Antibody Fv variants against S-adenosylmethionine decarboxylase proenzyme

A helix-borne tryptophan, next to a strand running through valines, a glutamate and a histidine, marks this site on the target, S-adenosylmethionine decarboxylase proenzyme. The binder is an antibody Fv. All structures and outcomes here are computational predictions of the interface, not measurements.

Target sequence: MKSLGRHIIAEFYDCNKEILDNVEAIEKSMKEAAYETGATLVNSSFHRFLPYGVSGVVVISESHLTIHTWPEYGYAAVDLFTCGDDVDPWKAFSYLKKILKSQRVHVVEHLRGKYDEIGIPENSPHKMEV

Starting design: VH: QVQLQESGPGLVKPSETLSLTCTVSGFSLKSPYVHWVRQAPGKGLEWLGVILGIDLDLYNTPFTSRLTISVDTSKNQFSLKLSSVTAADTAVYYCARQDFTALEHWGQGTLVTVSS VL: EIVLTQSPDFQSVTPKEKVTITCRASQSVYDYLHWYQQKPDQSPKLLIKHASELESGIPSRFSGSGSGTDFTLTINSLEAEDAATYYCQQGYAVSRTFGQGTKLEIK

This is the structural model for those sequences.
Amino acid sequence: MKSLGRHIIAEFYDCNKEILDNVEAIEKSMKEAAYETGATLVNSSFHRFLPYGVSGVVVISESHLTIHTWPEYGYAAVDLFTCGDDVDPWKAFSYLKKILKSQRVHVVEHLRGKYDEIGIPENSPHKMEV
Amino acid sequence: QVQLQESGPGLVKPSETLSLTCTVSGFSLKSPYVHWVRQAPGKGLEWLGVILGIDLDLYNTPFTSRLTISVDTSKNQFSLKLSSVTAADTAVYYCARQDFTALEHWGQGTLVTVSS
Amino acid sequence: EIVLTQSPDFQSVTPKEKVTITCRASQSVYDYLHWYQQKPDQSPKLLIKHASELESGIPSRFSGSGSGTDFTLTINSLEAEDAATYYCQQGYAVSRTFGQGTKLEIK
């Protein structure tokens, strides 16, 4: 890998609408999703919107995981940024797909901090090749 | 050093389930990133699906009701099952490993013919 | 679904000529666009990754350019061994898609 990190952006469609409007359930689920990656939880913040919706962030030692829900449409926008080789970001999305009861997920991935764009030597044999 | 090799039955009868295995070496199954792609005779490449983590697999939309992709980490094997096959499923089937965002490593492919 | 449309579908070419193949995406794929070469009875082979990065071991007569929705593969002095089918593929969405292919034949 020739980048500092991976940014995974996911669309969760056809989710359970009641779960998406429940700030306590969303907070619990996002923290568990972060745990599933193998990362260390640092902090989190969650906010309930009126008339519907939840937005939140979980900070992990390797970066963060975020969500914003539209219960009225059964839709959640989720993203995870990670730079750790020992962190499995796909376990977070697998867990969330199950808990949110999403029927369809669309995912894109960006490479962040490409070595050639920021000036890191590609032939370095050390841990900088995250 | 990354190697992938497909194996399968060669011939499958209509309405049955097509089962393929991709045996791999040279990379960690903690980051599997194995894709399945097929090519009907004389046609283009068709992406079927990917397994990104042990518990996360994504499929091309037309195949969601018939296709299952799985991994057996103890055997270094990925599996593809396609149910209710017809002649339209006759193709060469490839497994390929993603590196960054490209499919860098491909197996040699295995032809599966659906015929009565 | 991100649709990739290649042009042309087929081209009969003379050795030593410059060949240009285009790939248009139905939405931006940034630079996550890859090119493959496939010879008869062989697996696809990666040529160009991330729009313009030449894969190791690929001859320098091959090049790629573009970003967003419009991409080009160029063969700057065609050789007989380059007769093959060429595919673009987007790597932005996890659900990958391929262009329909461009077949090059030698006159």
């Amino acid at each position: 890998m020739k980048s500092l990190g991976r940014h995974i952006i996911a669309e969760f469609y056809d989710c359970n609408k009641e779960i998406l409007d429940n700030v306590e359930a969303i907070e619990k689920s996002m923290k568990e999703a972060a745990y599933e990656t193998g990362a260390t939880l640092v902090n989190s913040s969650f906010h309930r919107f009126l008339p519907y919706g939840v937005s939140g962030v979980v900070v992990i030692s390797e970066s963060h995981l975020t969500i914003h829900t539209w219960p009225e449409y059964g839709y959640a926008a989720v993203d995870l940024f990670t730079c750790g080789d020992d962190v499995d970001p796909w376990k977070a999305f697998s867990y969330l797909k199950k808990i949110l009861k999403s029927q369809r997920v669309h995912v894109v991935e960006h490479l962040r901090g490409k070595y050639d764009e920021i000036g890191i030597p590609e032939n370095s044999p050390h841990k900088m090749e995250v | 050093q990354v190697q992938l090799q497909e194996s399968g039955p060669g011939l499958v009868k209509p309405s049955e389930t097509l089962s393929l295995t991709c045996t791999v070496s040279g990379f960690s199954l903690k980051s599997p990133y194995v894709h399945w792609v097929r090519q009907a005779p004389g046609k283009g490449l068709e992406w079927l699906g990917v397994i990104l983590g042990i518990d996360l697999d994504l499929y091309n939309t037309p195949f969601t009701s018939r296709l299952t992709i799985s991994v057996d980490t103890s055997k270094n094997q990925f599996s593809l099952k396609l149910s209710s096959v017809t002649a339209a499923d006759t193709a060469v089937y490839y497994c390929a490993r993603q590196d960054f965002t490209a499919l860098e490593h491909w197996g040699q492919g295995t032809l599966v013919t659906v015929s009565s | 679904e991100i649709v990739l449309t290649q042009s042309p579908d087929f081209q009969s070419v003379t050795p030593k000529e410059k060949v240009t193949i285009t790939c248009r995406a139905s939405q931006s794929v940034y630079d996550y666009l890859h090119w493959y070469q496939q010879k008869p009875d062989q697996s696809p082979k990666l040529l160009i990754k991330h729009a313009s990065e030449l894969e190791s071991g690929i001859p320098s007569r091959f090049s790629g350019s573009g970003s967003g929705t419009d991409f080009t593969l160029t063969i700057n002095s065609l050789e007989a061994e380059d007769a093959a089918t060429y595919y673009c593929q987007q790597g932005y969405a996890v659900s990958r898609t391929f262009g329909q292919g461009t077949k090059l034949e030698i006159k």

Binder residues are labelled HC (heavy chain) or LC (light chain), and unlabelled residues belong to the target. Numbering is sequential along each chain and follows no antibody scheme.

At the start, HC Tyr33, HC Leu52 and HC Leu56 gather around the target's Trp90. The light chain follows the strand from Val107 to Leu111, and LC Asp31 forms a salt bridge with Lys114 in the loop beyond. Each variant is made from the best design so far and compared with it.

Variant 1. Changing LC tyrosine 92 to aspartate and LC valine 94 to leucine is predicted to be strongly affinity-reducing. The original CDR-L3 residues rest on Val108 and Val107, respectively, and form backbone-to-backbone hydrogen bonds with Glu109 and Val107. The variant has no reliable pose. A charge beside Val108 or a longer side chain at Val107 could disturb this pairing, but the effects cannot be separated. Neither replacement is kept.

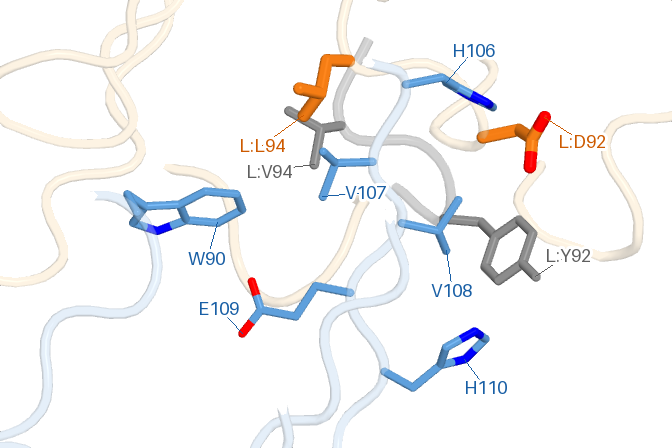
LC valine 94 to leucine and LC tyrosine 92 to aspartate near Trp90 and His106 through His110, with old side chains gray, new ones orange and target residues blue. Only one of the repeated predictions is pictured each time, with dashes for its possible hydrogen bonds; some don't hold up in repeat predictions, and the text doesn't count them.

Variant 2. With HC tyrosine 33 to phenylalanine, the modelled association with the target seems to deteriorate sharply. This CDR-H1 tyrosine lies against Trp90 and hydrogen-bonds to both Arg6 and Trp90. Phenylalanine keeps the ring and lacks only the hydroxyl, yet the binder can no longer be placed with confidence. The hydroxyl probably helps anchor the heavy chain, and the tyrosine stays.

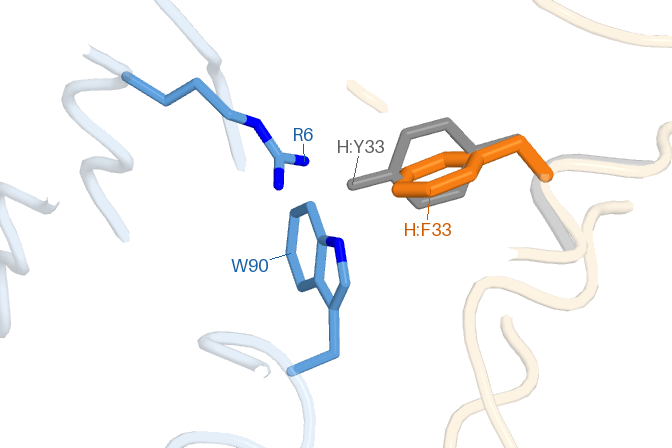
HC tyrosine 33 to phenylalanine, laid onto the earlier design's pose, with Arg6 and Trp90.

Variant 3. The change of HC leucine 52 to phenylalanine and LC valine 94 to tryptophan hurts predicted binding. Beforehand, the CDR-H2 leucine touches Trp90 and the valine touches Val107. Where the new rings would sit is uncertain. Both replacements are hydrophobic but bulkier, so crowding at one or both positions is a plausible cause. The starting design stands.

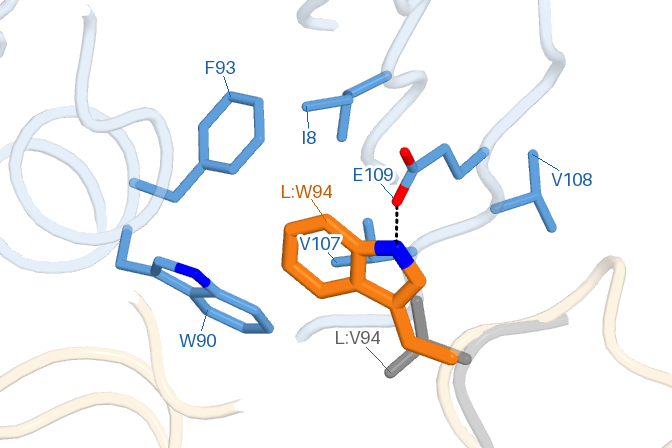
LC valine 94 to tryptophan, with Ile8, Trp90, Phe93 and Val107 through Glu109.

Variant 4. Upon changing HC leucine 56 to lysine and LC alanine 93 to tyrosine, the complex is expected to form far less readily. The leucine leans on Trp90 and Ser94 in the helix, while the alanine only grazes His106, Val107 and Val108. No dependable arrangement emerges afterward. Lysine may bring a charge where nonpolar packing fits better, or tyrosine may be too large beside the strand. Both are dropped.

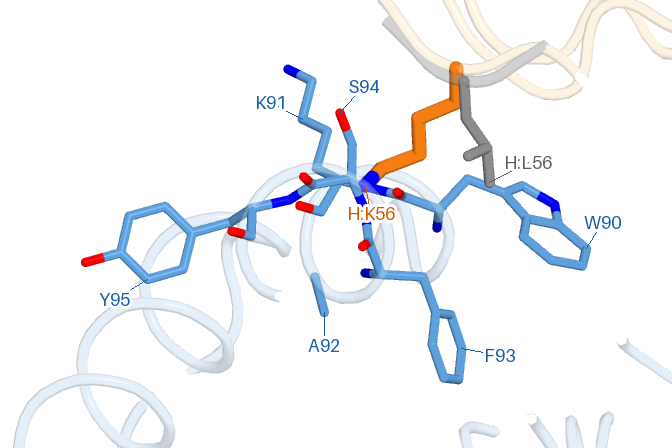
HC leucine 56 to lysine, laid onto the earlier design's pose, beside Trp90 through Tyr95.

Variant 5. LC tyrosine 92 to asparagine is computed to be a strongly affinity-reducing replacement. The tyrosine covers Val108 while its backbone pairs with Glu109, and with asparagine the pose is unresolved. Asparagine could in principle make the same backbone bond, which suggests that a small polar side chain gives too little nonpolar cover for Val108. It is not kept.

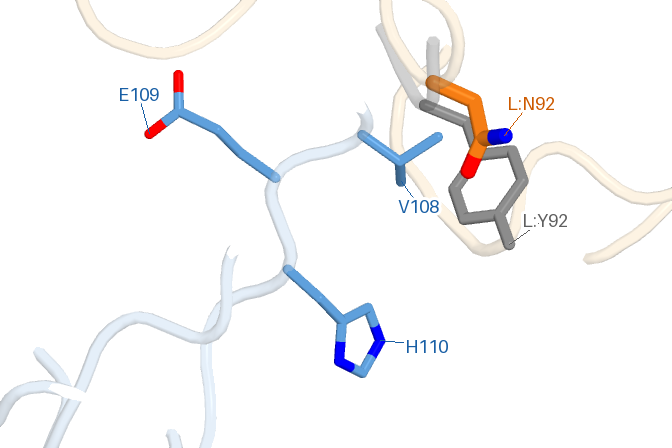
LC tyrosine 92 to asparagine, with Val108, Glu109 and His110.

Variant 6. With HC leucine 58 to phenylalanine and LC tyrosine 30 to serine, predicted association seems to deteriorate greatly. The leucine only brushes Val105 and Val107, whereas the CDR-L1 tyrosine sits against His110. The variant gives no trustworthy contacts to compare. Serine may be too short to reach His110, though the added bulk on the heavy chain could also be responsible. Neither is carried forward.

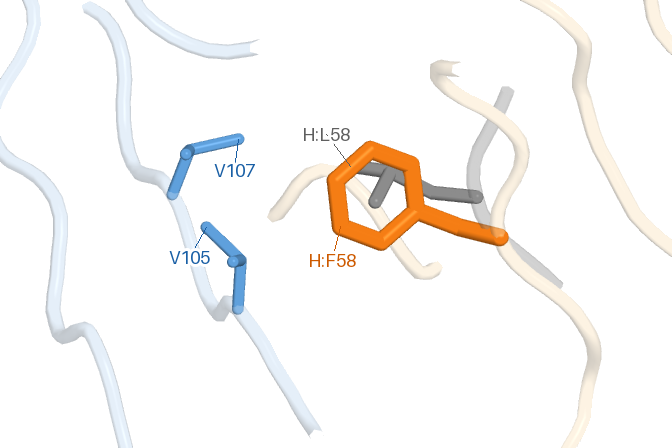
HC leucine 58 to phenylalanine, with Val105 and Val107.

Variant 7. Changing LC tyrosine 32 to methionine and LC valine 94 to phenylalanine badly hurts modelled binding. This CDR-L1 tyrosine presses on His110 and hydrogen-bonds to it and to the backbone of Leu111. A methionine side chain is poorly suited to those bonds, and phenylalanine may overfill the valine's place against Val107. Without a credible pose, either explanation remains an inference. Both replacements are discarded.

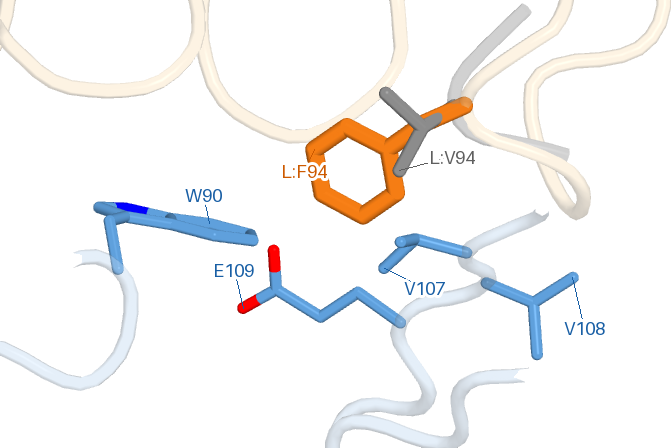
LC valine 94 to phenylalanine, with Trp90 and Val107 through Glu109.

Variant 8. Upon changing LC tyrosine 32 to glutamate and LC alanine 93 to leucine, the complex is predicted to form much less readily. Glutamate removes the ring that meets His110 and may be repelled by nearby Glu109. Leucine adds bulk where alanine skims the strand, between the CDR-L3 residues that pair with its backbone. The new geometry is too uncertain to assign the loss, and the starting design remains the best so far.

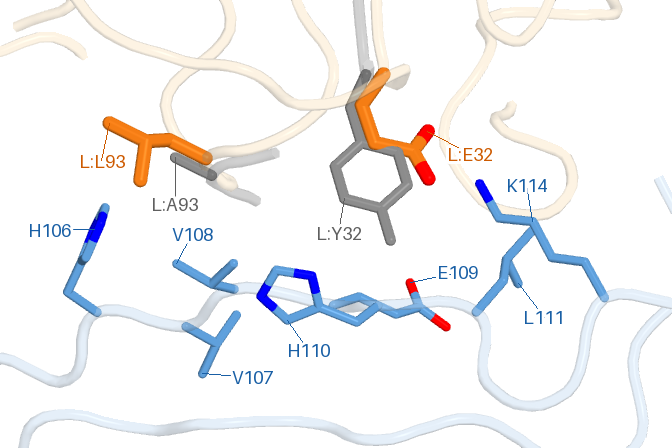
LC tyrosine 32 to glutamate and LC alanine 93 to leucine, with His106 through Leu111 and Lys114.

Variant 9. The combination of HC threonine 101 to leucine and LC tyrosine 92 to leucine is predicted to be affinity-enhancing. In CDR-H3, the threonine has no consistent target contact, but HC Leu101 reaches Glu109. LC Leu92 keeps the contact with Val108 and the backbone bond to Glu109, and also meets His110. Elsewhere, a backbone hydrogen bond between HC Asp55 and Ser94 disappears. Broader packing along the strand probably outweighs that loss, though neither leucine can be credited alone. Both are carried forward.

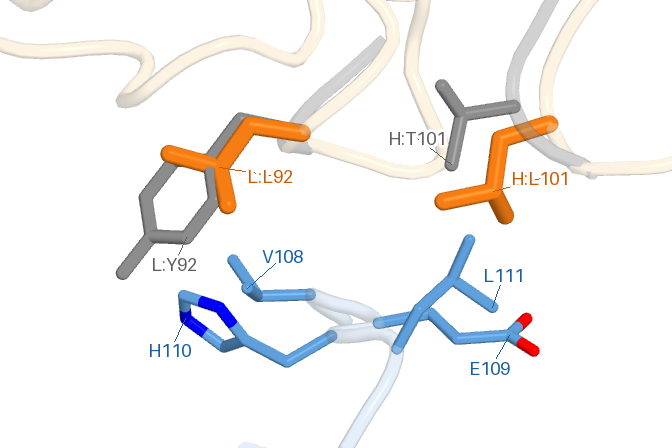
LC tyrosine 92 to leucine and HC threonine 101 to leucine, with Val108 through Leu111.

Variant 10. With HC phenylalanine 100 to aspartate, the computed association seems to improve. In the best design so far, this CDR-H3 ring touches Met1 and Glu129, at opposite ends of the target sequence. Aspartate stays against Met1 and adds a hydrogen bond to its backbone. A small acidic group may suit the polar amino terminus better than an aromatic ring does. HC Asp100 is kept alongside the new leucines.

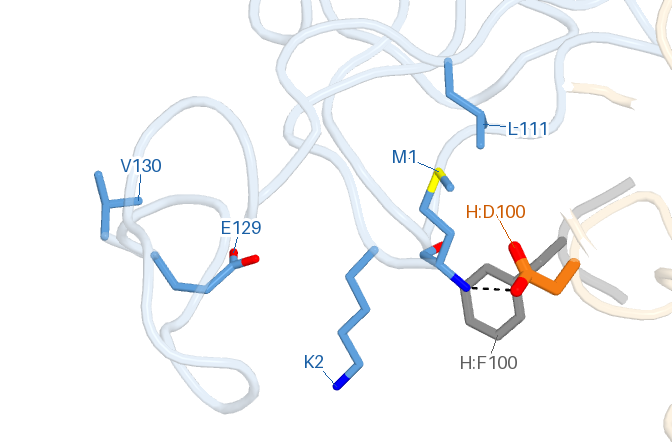
HC phenylalanine 100 to aspartate, with Met1, Lys2, Leu111, Glu129 and Val130.

Variant 11. The LC tyrosine 32 to aspartate change severely hurts predicted binding. The tyrosine packs against His110 and Leu111, hydrogen-bonding to the former and to the backbone of the latter. Aspartate makes only glancing contact with Glu109, His110 and Lys114. Contacts elsewhere in the best design so far also vanish: the salt bridge from HC Asp55 to Lys98, and the packing of LC Glu53 against Met1. The tyrosine's reach and ring thus appear to help seat the whole Fv, and it stays.

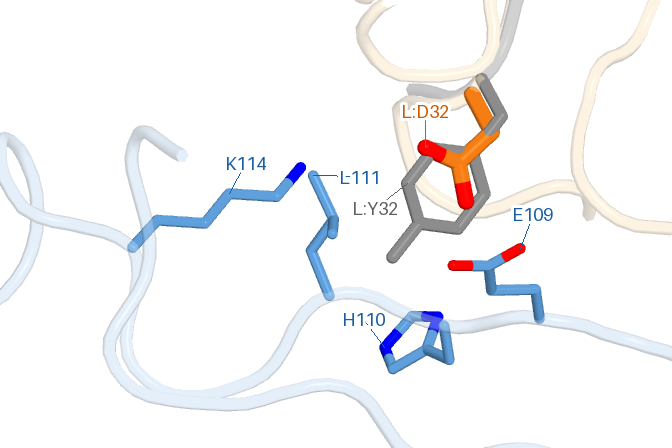
LC tyrosine 32 to aspartate, with Glu109, His110, Leu111 and Lys114.

Variant 12. Upon changing HC tyrosine 33 to arginine and LC tyrosine 32 to lysine, the complex is expected to form far less readily. The heavy-chain tyrosine serves Arg6 and Trp90, and the light-chain one serves His110 and Leu111. With both replaced, no convincing pose remains. Flexible, positively charged side chains probably cannot reproduce a ring with a precisely placed hydroxyl, and arginine may also repel Arg6. Neither is adopted.

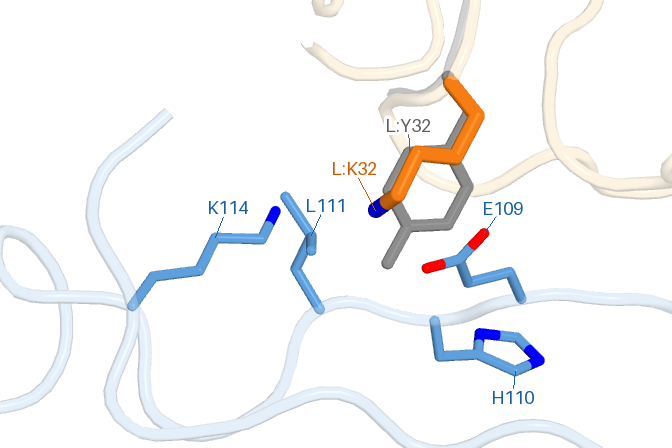
LC tyrosine 32 to lysine, with Glu109, His110, Leu111 and Lys114.

Variant 13. Changing HC serine 31 to asparagine and HC glycine 53 to isoleucine is affinity-enhancing in the modelled complex. The serine has no stable contact, and asparagine only just reaches Asp88. Where glycine hardly meets Trp90, isoleucine settles against both Trp90 and Lys91. HC Leu56 gains contact with Phe93, and LC Val94 with Trp90. Meanwhile, HC Tyr33 loses its hydrogen bond to Trp90, and HC Leu58 no longer packs against Val107. Fuller nonpolar cover of the helix is the likely benefit, although isoleucine is not tested alone. Both replacements are kept.

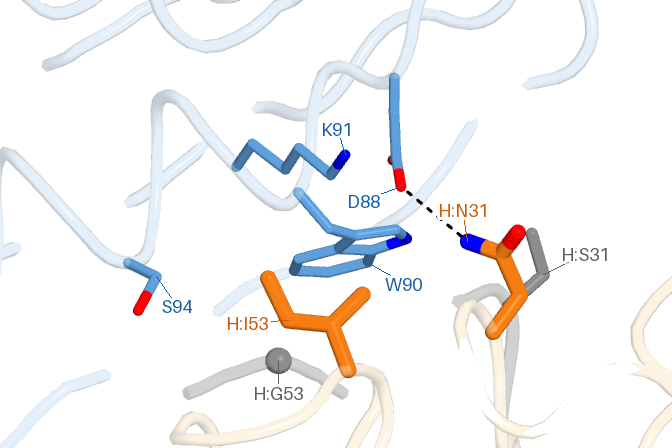
HC glycine 53 to isoleucine and HC serine 31 to asparagine, with Asp88, Trp90, Lys91 and Ser94.

Variant 14. With HC leucine 101 to isoleucine and LC histidine 50 to valine, predicted association seems to deteriorate. HC Leu101 now spans Glu109 and Leu111, whereas isoleucine retains only Leu111. In CDR-L2, the histidine's faint touch on Leu111 gives way to valine resting on Met1. Branching closer to the backbone may cost isoleucine the reach to Glu109, but the light-chain replacement could contribute too. Neither is retained.

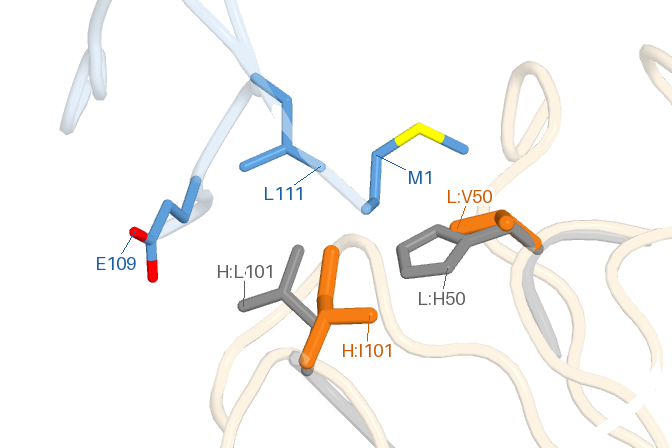
HC leucine 101 to isoleucine and LC histidine 50 to valine, with Met1, Glu109 and Leu111.

The best design overall is variant 13, which differs from the start by HC Asn31, HC Ile53, HC Asp100, HC Leu101 and LC Leu92. It is predicted to bind far better than the starting design, and its interface is modelled with confidence.

Final design: VH: QVQLQESGPGLVKPSETLSLTCTVSGFSLKNPYVHWVRQAPGKGLEWLGVILIIDLDLYNTPFTSRLTISVDTSKNQFSLKLSSVTAADTAVYYCARQDDLALEHWGQGTLVTVSS VL: EIVLTQSPDFQSVTPKEKVTITCRASQSVYDYLHWYQQKPDQSPKLLIKHASELESGIPSRFSGSGSGTDFTLTINSLEAEDAATYYCQQGLAVSRTFGQGTKLEIK

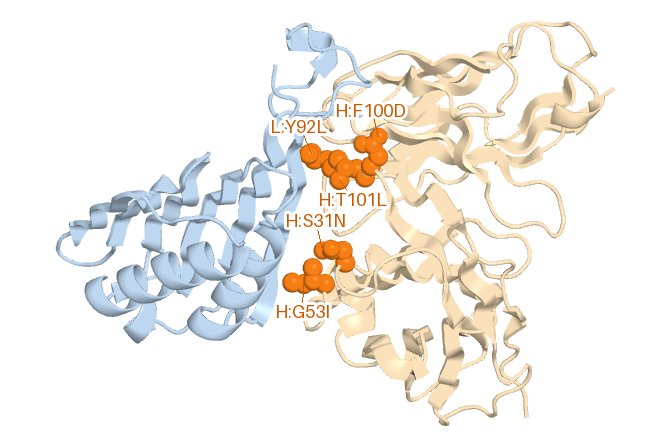
The whole final complex, with the target pale blue, the binder pale orange and the side chains that differ from the start as orange spheres.

At the helix, the predictions favor aliphatic side chains around Trp90: HC Leu52, HC Ile53, HC Leu56 and LC Val94. They also favor HC Tyr33 with its hydroxyl intact, probably for the bond to Arg6, since the best design does without the one to Trp90.

Along the strand, they favor backbone pairing from LC Leu92 to Glu109 and from LC Val94 to Val107, supported by nonpolar side chains. LC Tyr30 and LC Tyr32 supply rings against His110, with the latter also hydrogen-bonding to His110 and the Leu111 backbone. HC Leu101 covers Glu109 and Leu111, and LC Asp31 offers a negative charge to Lys114. Aspartate is preferred to phenylalanine at HC position 100, though its Met1 contact is not among the firm contacts of the final model.

The predictions argue most directly against removing the hydroxyl of HC Tyr33, replacing LC Tyr32, or placing a small polar residue at LC position 92. Larger residues at LC positions 93 and 94 or HC positions 52 and 58 also look unfavorable, as do lysine at HC position 56 and serine at LC position 30, but that evidence comes only from paired replacements.